# An antibody Fv against a Flavobacteriaceae plasmid stabilization protein

A helical tyrosine stood out in the site on the target, a plasmid stabilization system protein from Flavobacteriaceae. Around it lay hydrophobic side chains, acidic residues and several serines. All structures and binding effects described here were inferred by computation, and none was observed experimentally.

Target sequence: MNVEITEIAEKTFYQIISNYNDSKSAKFSSQTLSVIQMIAQNNHIGSKYKKTCFRKFLISNQVYLFYTIEKQTIYIALFWDNKRNPTELDVILNF

Starting Fv: VH: QVQLVQSGAEVKKPGASVKVSCKAFGYRFTVYRIHWVRQAPGQGLEWVGWIRPRNGDTNYAQKFQGRVTMTRDTSISTAYMELSRLRSDDTAVYYCARQLLRYTPLDIWGQGTMVTVSS VL: DIQMTQSPSSVSASVGDRVTIACRASESISGYLNWYQQRPGKAPQLLIYAASNLQSGVPSRFSGSGSGTDFTLTINSLQPEDFATYYCQQYLSYPYTFGGGTKLEIK

Predicted starting complex, target first:
């Protein structure tokens, strides 16, 4: 499986870890790669998000990975901190 | 198949420059950073720097600042590393490797390009 | 710069043996440590990331442990293909730095 990440997903990844100490950042990065591997083995383990094409999967206690699958590629669309205003999420996903 | 394919071996005299290429296959080139790492004969690994193909941003190890230039051509999915004012201790195999995000590993490496600097 | 010190620099072992390789950072790197395998004439290949996570496709006989400054790579039941040089690498801060390597040779 190939992995692709959007510019928005990259920005939100760094926004999330900017508030973490080094230990928590290392753990979060490894959890992210572990989740990507699980999605590669079972493309639909994440929950469908509303009526969108996106699926979500919990990486940590409050952060979701939003993704889609096309052919042999995992498209990482967004890292979402669930403590943020949910109306911002729908705007970012063009929903 | 995901791979990085590098240009062939180079032999240079001290004071010259060398430009090594790294062509990406099987993935979207602009998504991953490209790192350059060198290995002198019989020695360990030394980080040179990285380039972000999406926008051309670079970060160089201080040891190479002023002598190294990293560029890319996104139309042919190719990264370049140019090292100037070569000296004999620049003799090494130069590797490119890709990285998804800042705190993730270098997961795919090119085959290496031997650069020999001799008088 | 964060210095990475590996020990031993070389080790002789037989197929089926258990081998342990140590890596020490000059200051805390939390869990930001990778392990690479390099066969002669080949590029490094990722084995372990974030101190203890196996890269996809890496056999379970490889394991990593440690945090802070002290890290260990363990290879259980050595196979003929495991005779190579092993490098640790910190990726907490720039410049990225590598250990000096541990050459694993057949006895």

Numbering runs sequentially along each chain. Binder residues are marked VH or VL, and all others belong to the target. Each variant was made from, and compared with, the best design so far, called the template.

## VH tyrosines facing Ile17 and Val3

The first variant changed VH Tyr103 to His, at a CDR-H3 position that rested against Ile17. Predicted affinity decreased sharply, and the complex could not be modelled reliably. The smaller, more polar ring may have covered Ile17 poorly in this background.

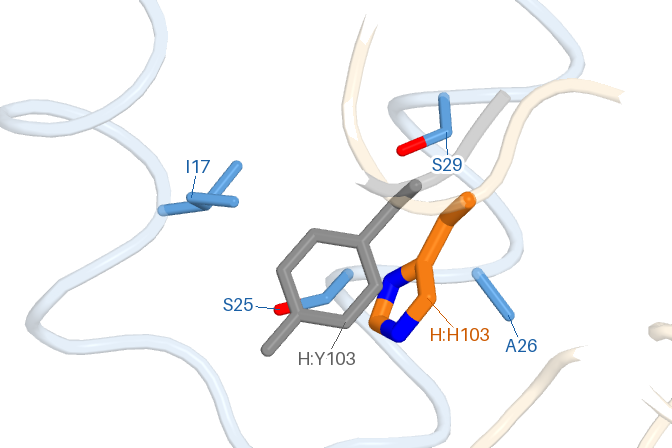
VH Tyr103 to His near Ile17, Ser25 and Ser29, with the old side chain gray, the new one orange and target residues blue. In every panel, a dashed line is a polar contact in that particular model; the text counts only contacts that most of the models share.

In CDR-H1, VH Tyr32 to Phe altered a residue that hydrogen-bonded to the backbone of Val3. The result was a decrease in predicted affinity, with no dependable pose. Because Phe lacks only the hydroxyl, that bond probably helped locate the loop on the target's strand.

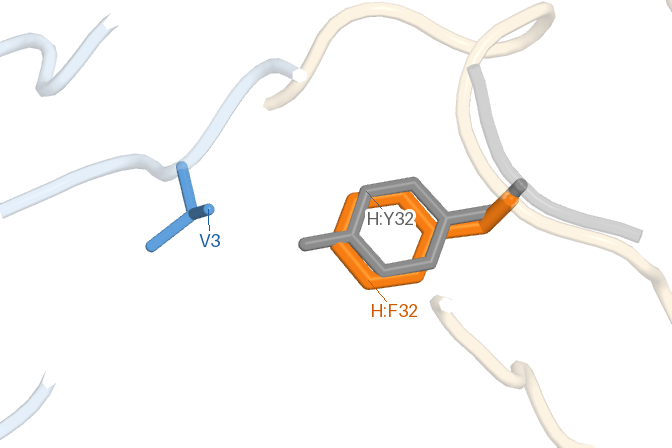
VH Tyr32 to Phe beside Val3.

## Around Asp22

VL Ser93 to Arg replaced a CDR-L3 residue that had no lasting contact with the target. Predicted affinity increased, and the variant became the template. The arginine formed a salt bridge with Asp22, suggesting that its length and charge reached a carboxylate that serine could not. VL Tyr49 also gained contact with Gln37.

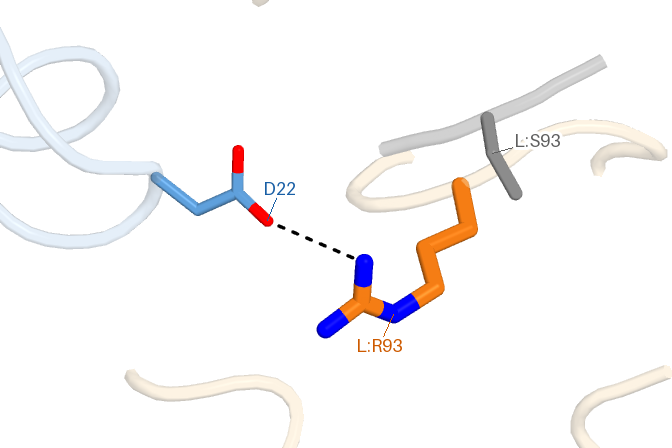
VL Ser93 to Arg beside Asp22.

VH Tyr103 to Phe removed the hydroxyl from a side chain that now lay against Ile17 and Ser25 and hydrogen-bonded to Asp22. This decreased predicted affinity. The phenylalanine kept only the Ile17 contact, and VL Tyr49 lost its packing against Gln37. A polar group on the ring appeared useful.

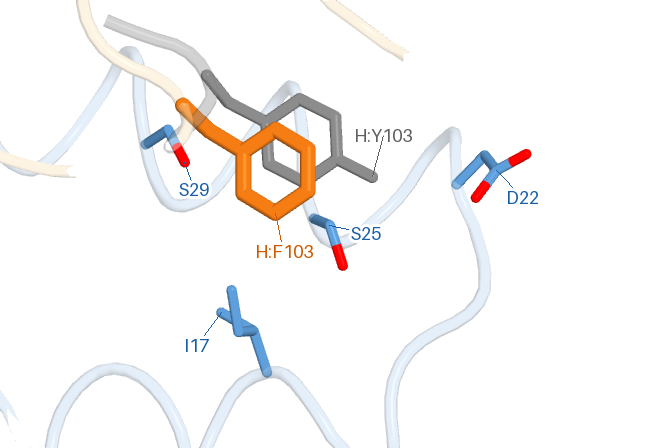
VH Tyr103 to Phe among Ile17, Asp22, Ser25 and Ser29.

## The Glu7 and Gln37 flanks

VH Arg54 to Asn was combined with VL Tyr49 to Asp. The arginine had formed salt bridges with Glu7 and Glu10 and bonded to the Ile5 backbone, while the framework tyrosine had covered Leu33 and hydrogen-bonded to Gln37. A large decrease in predicted affinity followed, and the pose became uncertain. Lost charge pairing, lost aromatic packing or both could have been responsible.

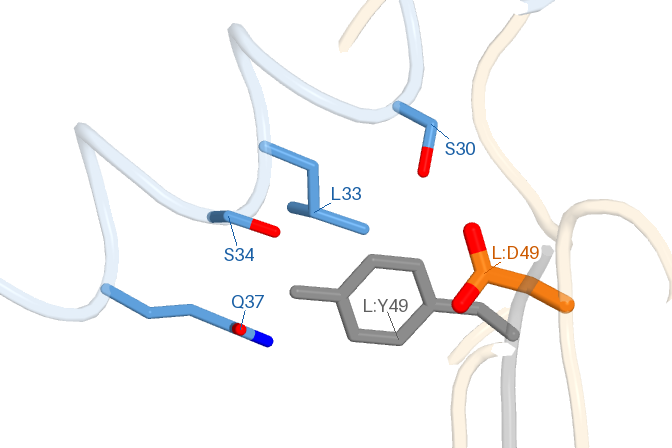
VL Tyr49 to Asp near Leu33, Ser34 and Gln37.

Another variant paired VH Tyr103 to Ala with VL Tyr49 to Asn, replacing the rings that met Ile17, Asp22 and Ser25, and Leu33 and Gln37, respectively. Predicted affinity decreased steeply, and no convincing complex emerged. The small replacements presumably left helical surface uncovered, though their effects could not be separated.

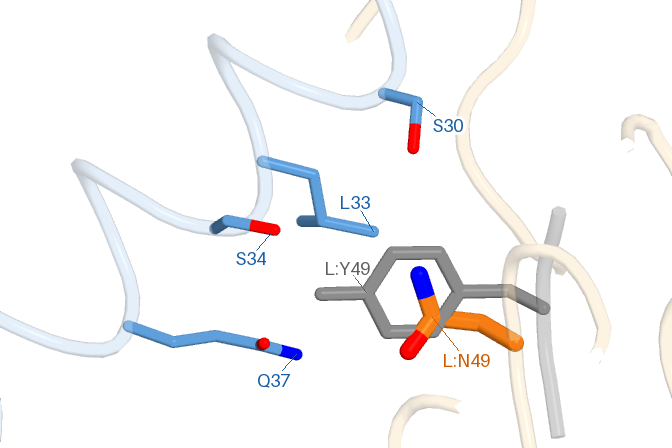
VL Tyr49 to Asn near Leu33, Ser34 and Gln37.

## CDR-H3 from Tyr14 to the strand

VH Arg102 to Lys came with VH Tyr103 to Asp. The arginine had engaged Tyr14 through packing and a backbone hydrogen bond, and the tyrosine had met Ile17, Asp22 and Ser25. Together the mutations decreased predicted affinity. The lysine preserved the Tyr14 contacts and VH Leu101 reached Glu10, but the aspartate only grazed the target. A short acidic side chain near Ile17 and Asp22 was a plausible, unisolated cause.

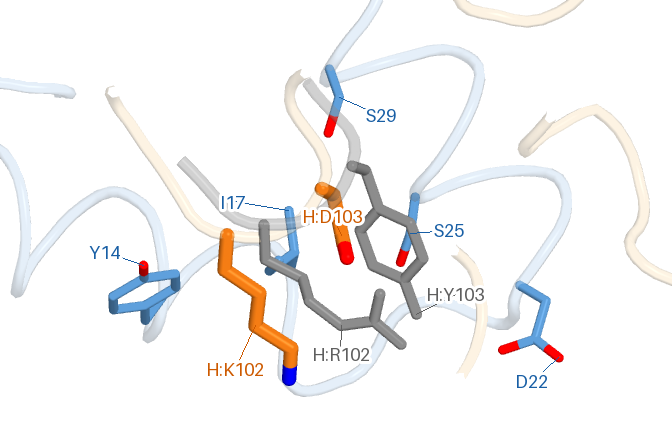
VH Arg102 to Lys and VH Tyr103 to Asp near Tyr14, Ile17 and Asp22.

VH Leu101 to Met exchanged the side chain nestled among Ile5, Phe13 and Tyr14. Predicted affinity was essentially unchanged, so the template was kept. The methionine touched Ile5 and Phe13 but not Tyr14. Elsewhere, VL Ala50 met Ser30 and VH Arg54 lost its bond to Ile5, so gains and losses may have balanced.

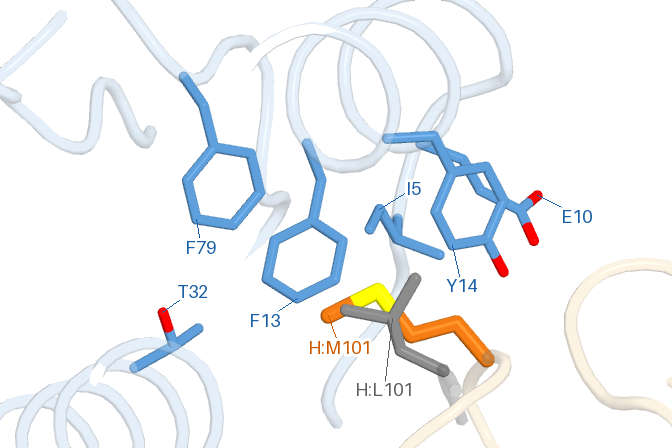
VH Leu101 to Met among Ile5, Phe13, Tyr14 and Phe79.

Next door, VH Leu100 to Tyr changed a residue lying against Val3 and Ile5. Predicted affinity decreased greatly, and the Fv could not be placed with confidence. The longer, rigid side chain may not have fitted this aliphatic patch.

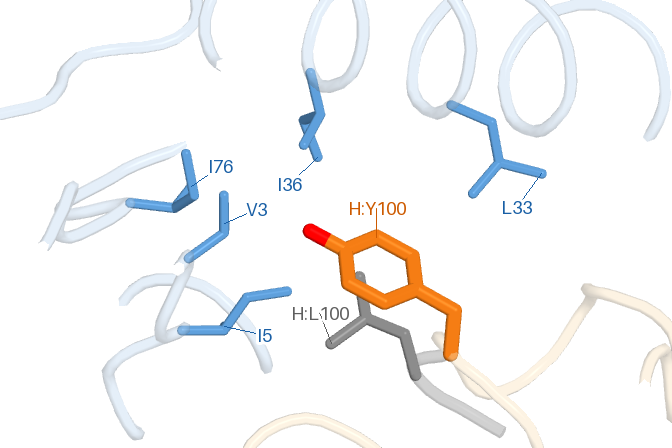
VH Leu100 to Tyr near Val3, Ile5, Leu33 and Ile36.

VH Arg102 to Leu, at the Tyr14 contact, was joined by VL Gln55 to Leu, at a position that only brushed Gln37. Predicted affinity held steady, and neither was retained. VH Leu102 still lay against Tyr14, and its backbone bonded to Tyr14 and Ser29, suggesting that charge was dispensable there. VL Tyr32 and VL Tyr49 gained bonds to the target backbone, while VH Arg54 lost its own.

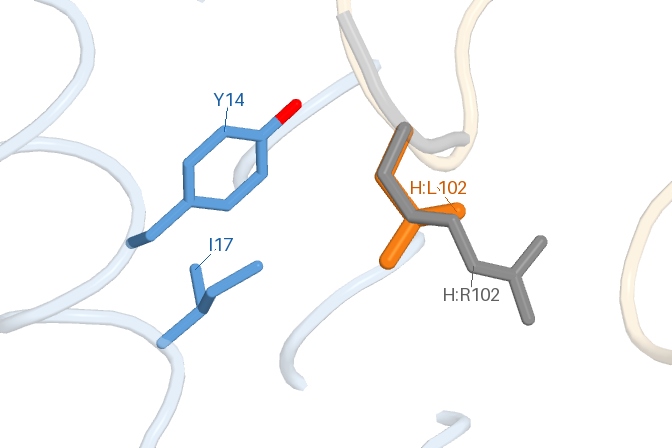
VH Arg102 to Leu beside Tyr14 and Ile17.

## The surface from Tyr14 to Ala26

VH Arg33 to Tyr was made together with VH Tyr103 to His. The arginine had hydrogen-bonded to Tyr14, and the tyrosine had contacted Ile17, Asp22 and Ser25. Predicted affinity increased, and both mutations entered the template. The histidine settled against Tyr14 and Ile17, while VH Tyr33 hardly reached the target. VH Leu101 met Glu10, and some contacts with Val3 and Ile5 disappeared. These shifts did not explain the gain. Since the same histidine had been harmful in the starting design, its effect probably depended on VH Tyr33, VL Arg93 or both.

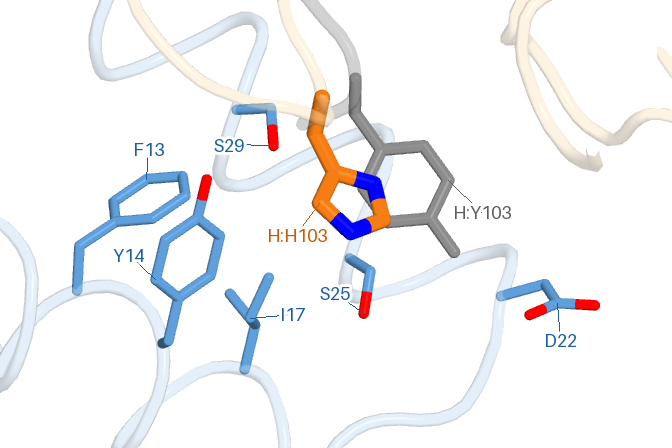
VH Tyr103 to His among Tyr14, Ile17, Asp22 and Ser25.

VL Tyr32 to Ala removed a CDR-L1 ring that covered Ser25 and Ala26 and bonded to the Ala26 backbone. An increase in predicted affinity made this the template. The alanine scarcely touched Ala26, but VH Tyr33 now bonded to Tyr14, VH Val31 regained Ile5, and VH Arg102 replaced VH His103 against Ile17. Removing bulk may have let neighbouring loops seat better.

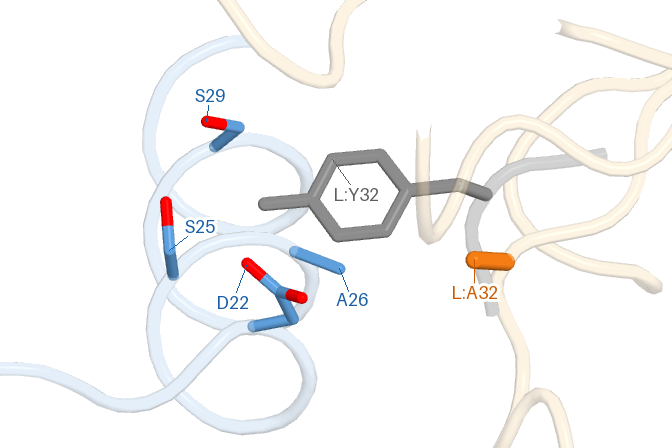
VL Tyr32 to Ala near Asp22, Ser25 and Ala26.

VH Tyr33 to Phe deleted the hydroxyl at the new hydrogen bond to Tyr14. Predicted affinity stayed about level, and the template stood. The phenylalanine made only marginal contact, implying that the bond contributed little.

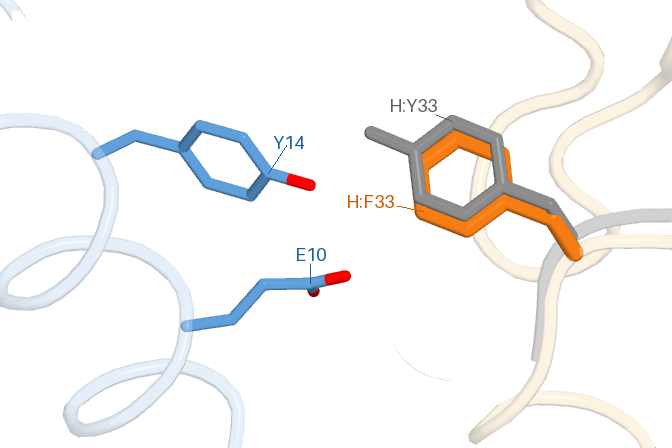
VH Tyr33 to Phe beside Glu10 and Tyr14.

VH His103 to Thr replaced a ring that by now lay against Asp22, Ser25 and Ala26 and hydrogen-bonded to Ser25. The decrease in predicted affinity was large. The threonine bonded to Ser29 instead, and VH Arg102 lost its contacts with Ile17 and Ser29. New VL contacts with Ser23 and Ser30 apparently could not make up for the missing ring.

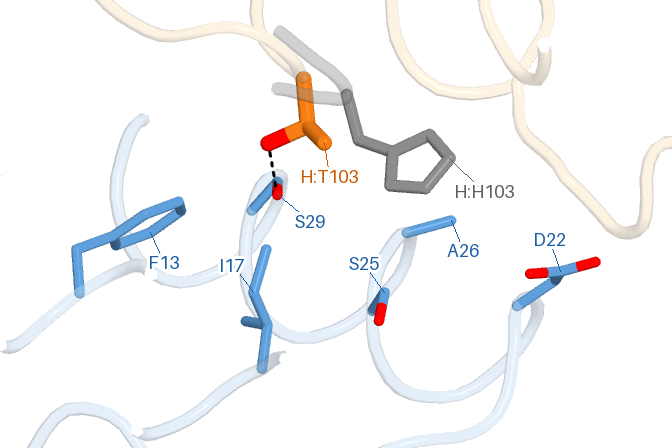
VH His103 to Thr among Asp22, Ser25, Ala26 and Ser29.

## Around Leu33

VH Gln99 to Arg accompanied VH Thr104 to Phe. The glutamine had made no stable contact, and the threonine had touched only Leu33. Predicted affinity increased, and both were carried forward. The phenylalanine lodged among Phe13, Ser29, Thr32, Leu33 and Ile36, whereas the arginine merely skimmed Tyr14. VH Leu101 reached Phe79 and VL Gln55 bonded to Gln37, while VH Tyr33 lost its bond to Tyr14. Fuller hydrophobic packing was a likely reason, although neither mutation was tested alone.

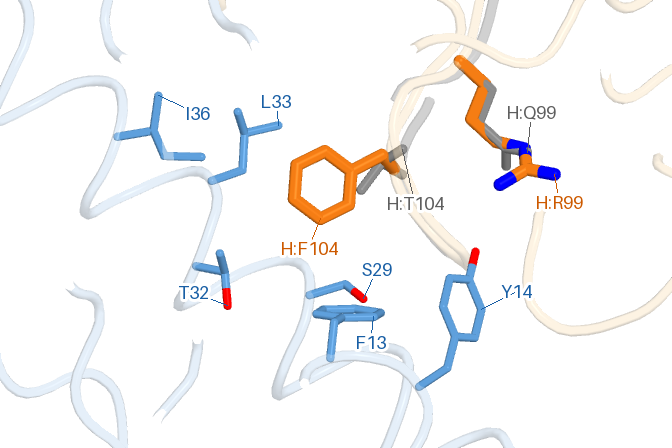
VH Gln99 to Arg and VH Thr104 to Phe near Phe13, Tyr14, Leu33 and Ile36.

VH Pro105 to Trp was paired with VL Tyr49 to Gln. Both original residues had leaned on Leu33, and the tyrosine had also bonded to Gln37. Predicted affinity decreased sharply, leaving no trustworthy pose. The tryptophan may have crowded or reshaped the loop, and the glutamine may have covered Leu33 poorly.

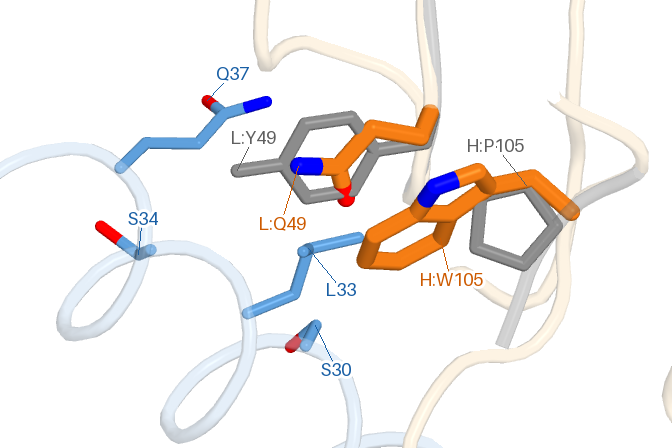
VH Pro105 to Trp and VL Tyr49 to Gln, overlaid on the template's pose, near Leu33 and Gln37.

## The whole interface

The best design carried VH Arg33 to Tyr, VH Gln99 to Arg, VH Tyr103 to His, VH Thr104 to Phe, VL Tyr32 to Ala and VL Ser93 to Arg. Its predicted affinity was far above that of the starting Fv, and its interface was modelled with confidence.

Final Fv: VH: QVQLVQSGAEVKKPGASVKVSCKAFGYRFTVYYIHWVRQAPGQGLEWVGWIRPRNGDTNYAQKFQGRVTMTRDTSISTAYMELSRLRSDDTAVYYCARRLLRHFPLDIWGQGTMVTVSS VL: DIQMTQSPSSVSASVGDRVTIACRASESISGALNWYQQRPGKAPQLLIYAASNLQSGVPSRFSGSGSGTDFTLTINSLQPEDFATYYCQQYLRYPYTFGGGTKLEIK

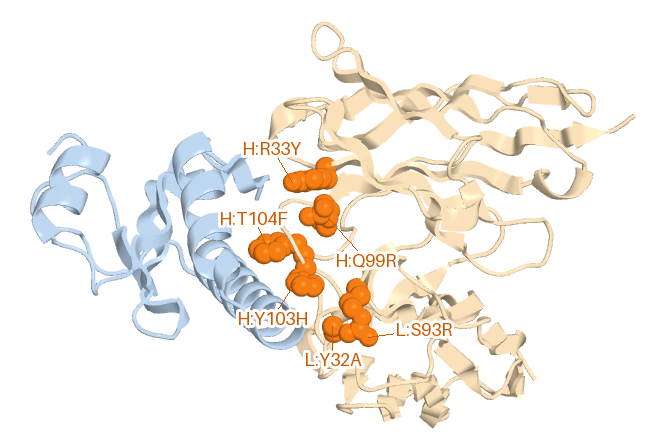
The final complex, with the target pale blue, the binder pale orange and the mutated side chains as orange spheres.

The predictions favored a hydrophobic CDR-H3 over Ile5, Phe13 and Leu33, with Leu at VH 100, Leu or Met at VH 101, and VH Phe104, introduced alongside VH Arg99. VH 102 bonded through its backbone and appeared tolerant. VH 103 did best with a ring able to hydrogen-bond, Tyr or His depending on its neighbours, and with His there, Ala was preferred to Tyr at VL 32.

At the rim, the favored designs kept the VH Tyr32 hydroxyl on the Val3 backbone and VL Tyr49 against Leu33 and Gln37. They set VH Arg52 and VH Arg54 opposite the Glu7 and Glu10 patch, and VL Arg93 beside Asp22. The predictions argued against Tyr at VH 100 and small side chains at VH 103. On the weaker evidence of paired mutations, they also disfavored Asn at VH 54, Trp at VH 105 and smaller polar replacements for VL Tyr49.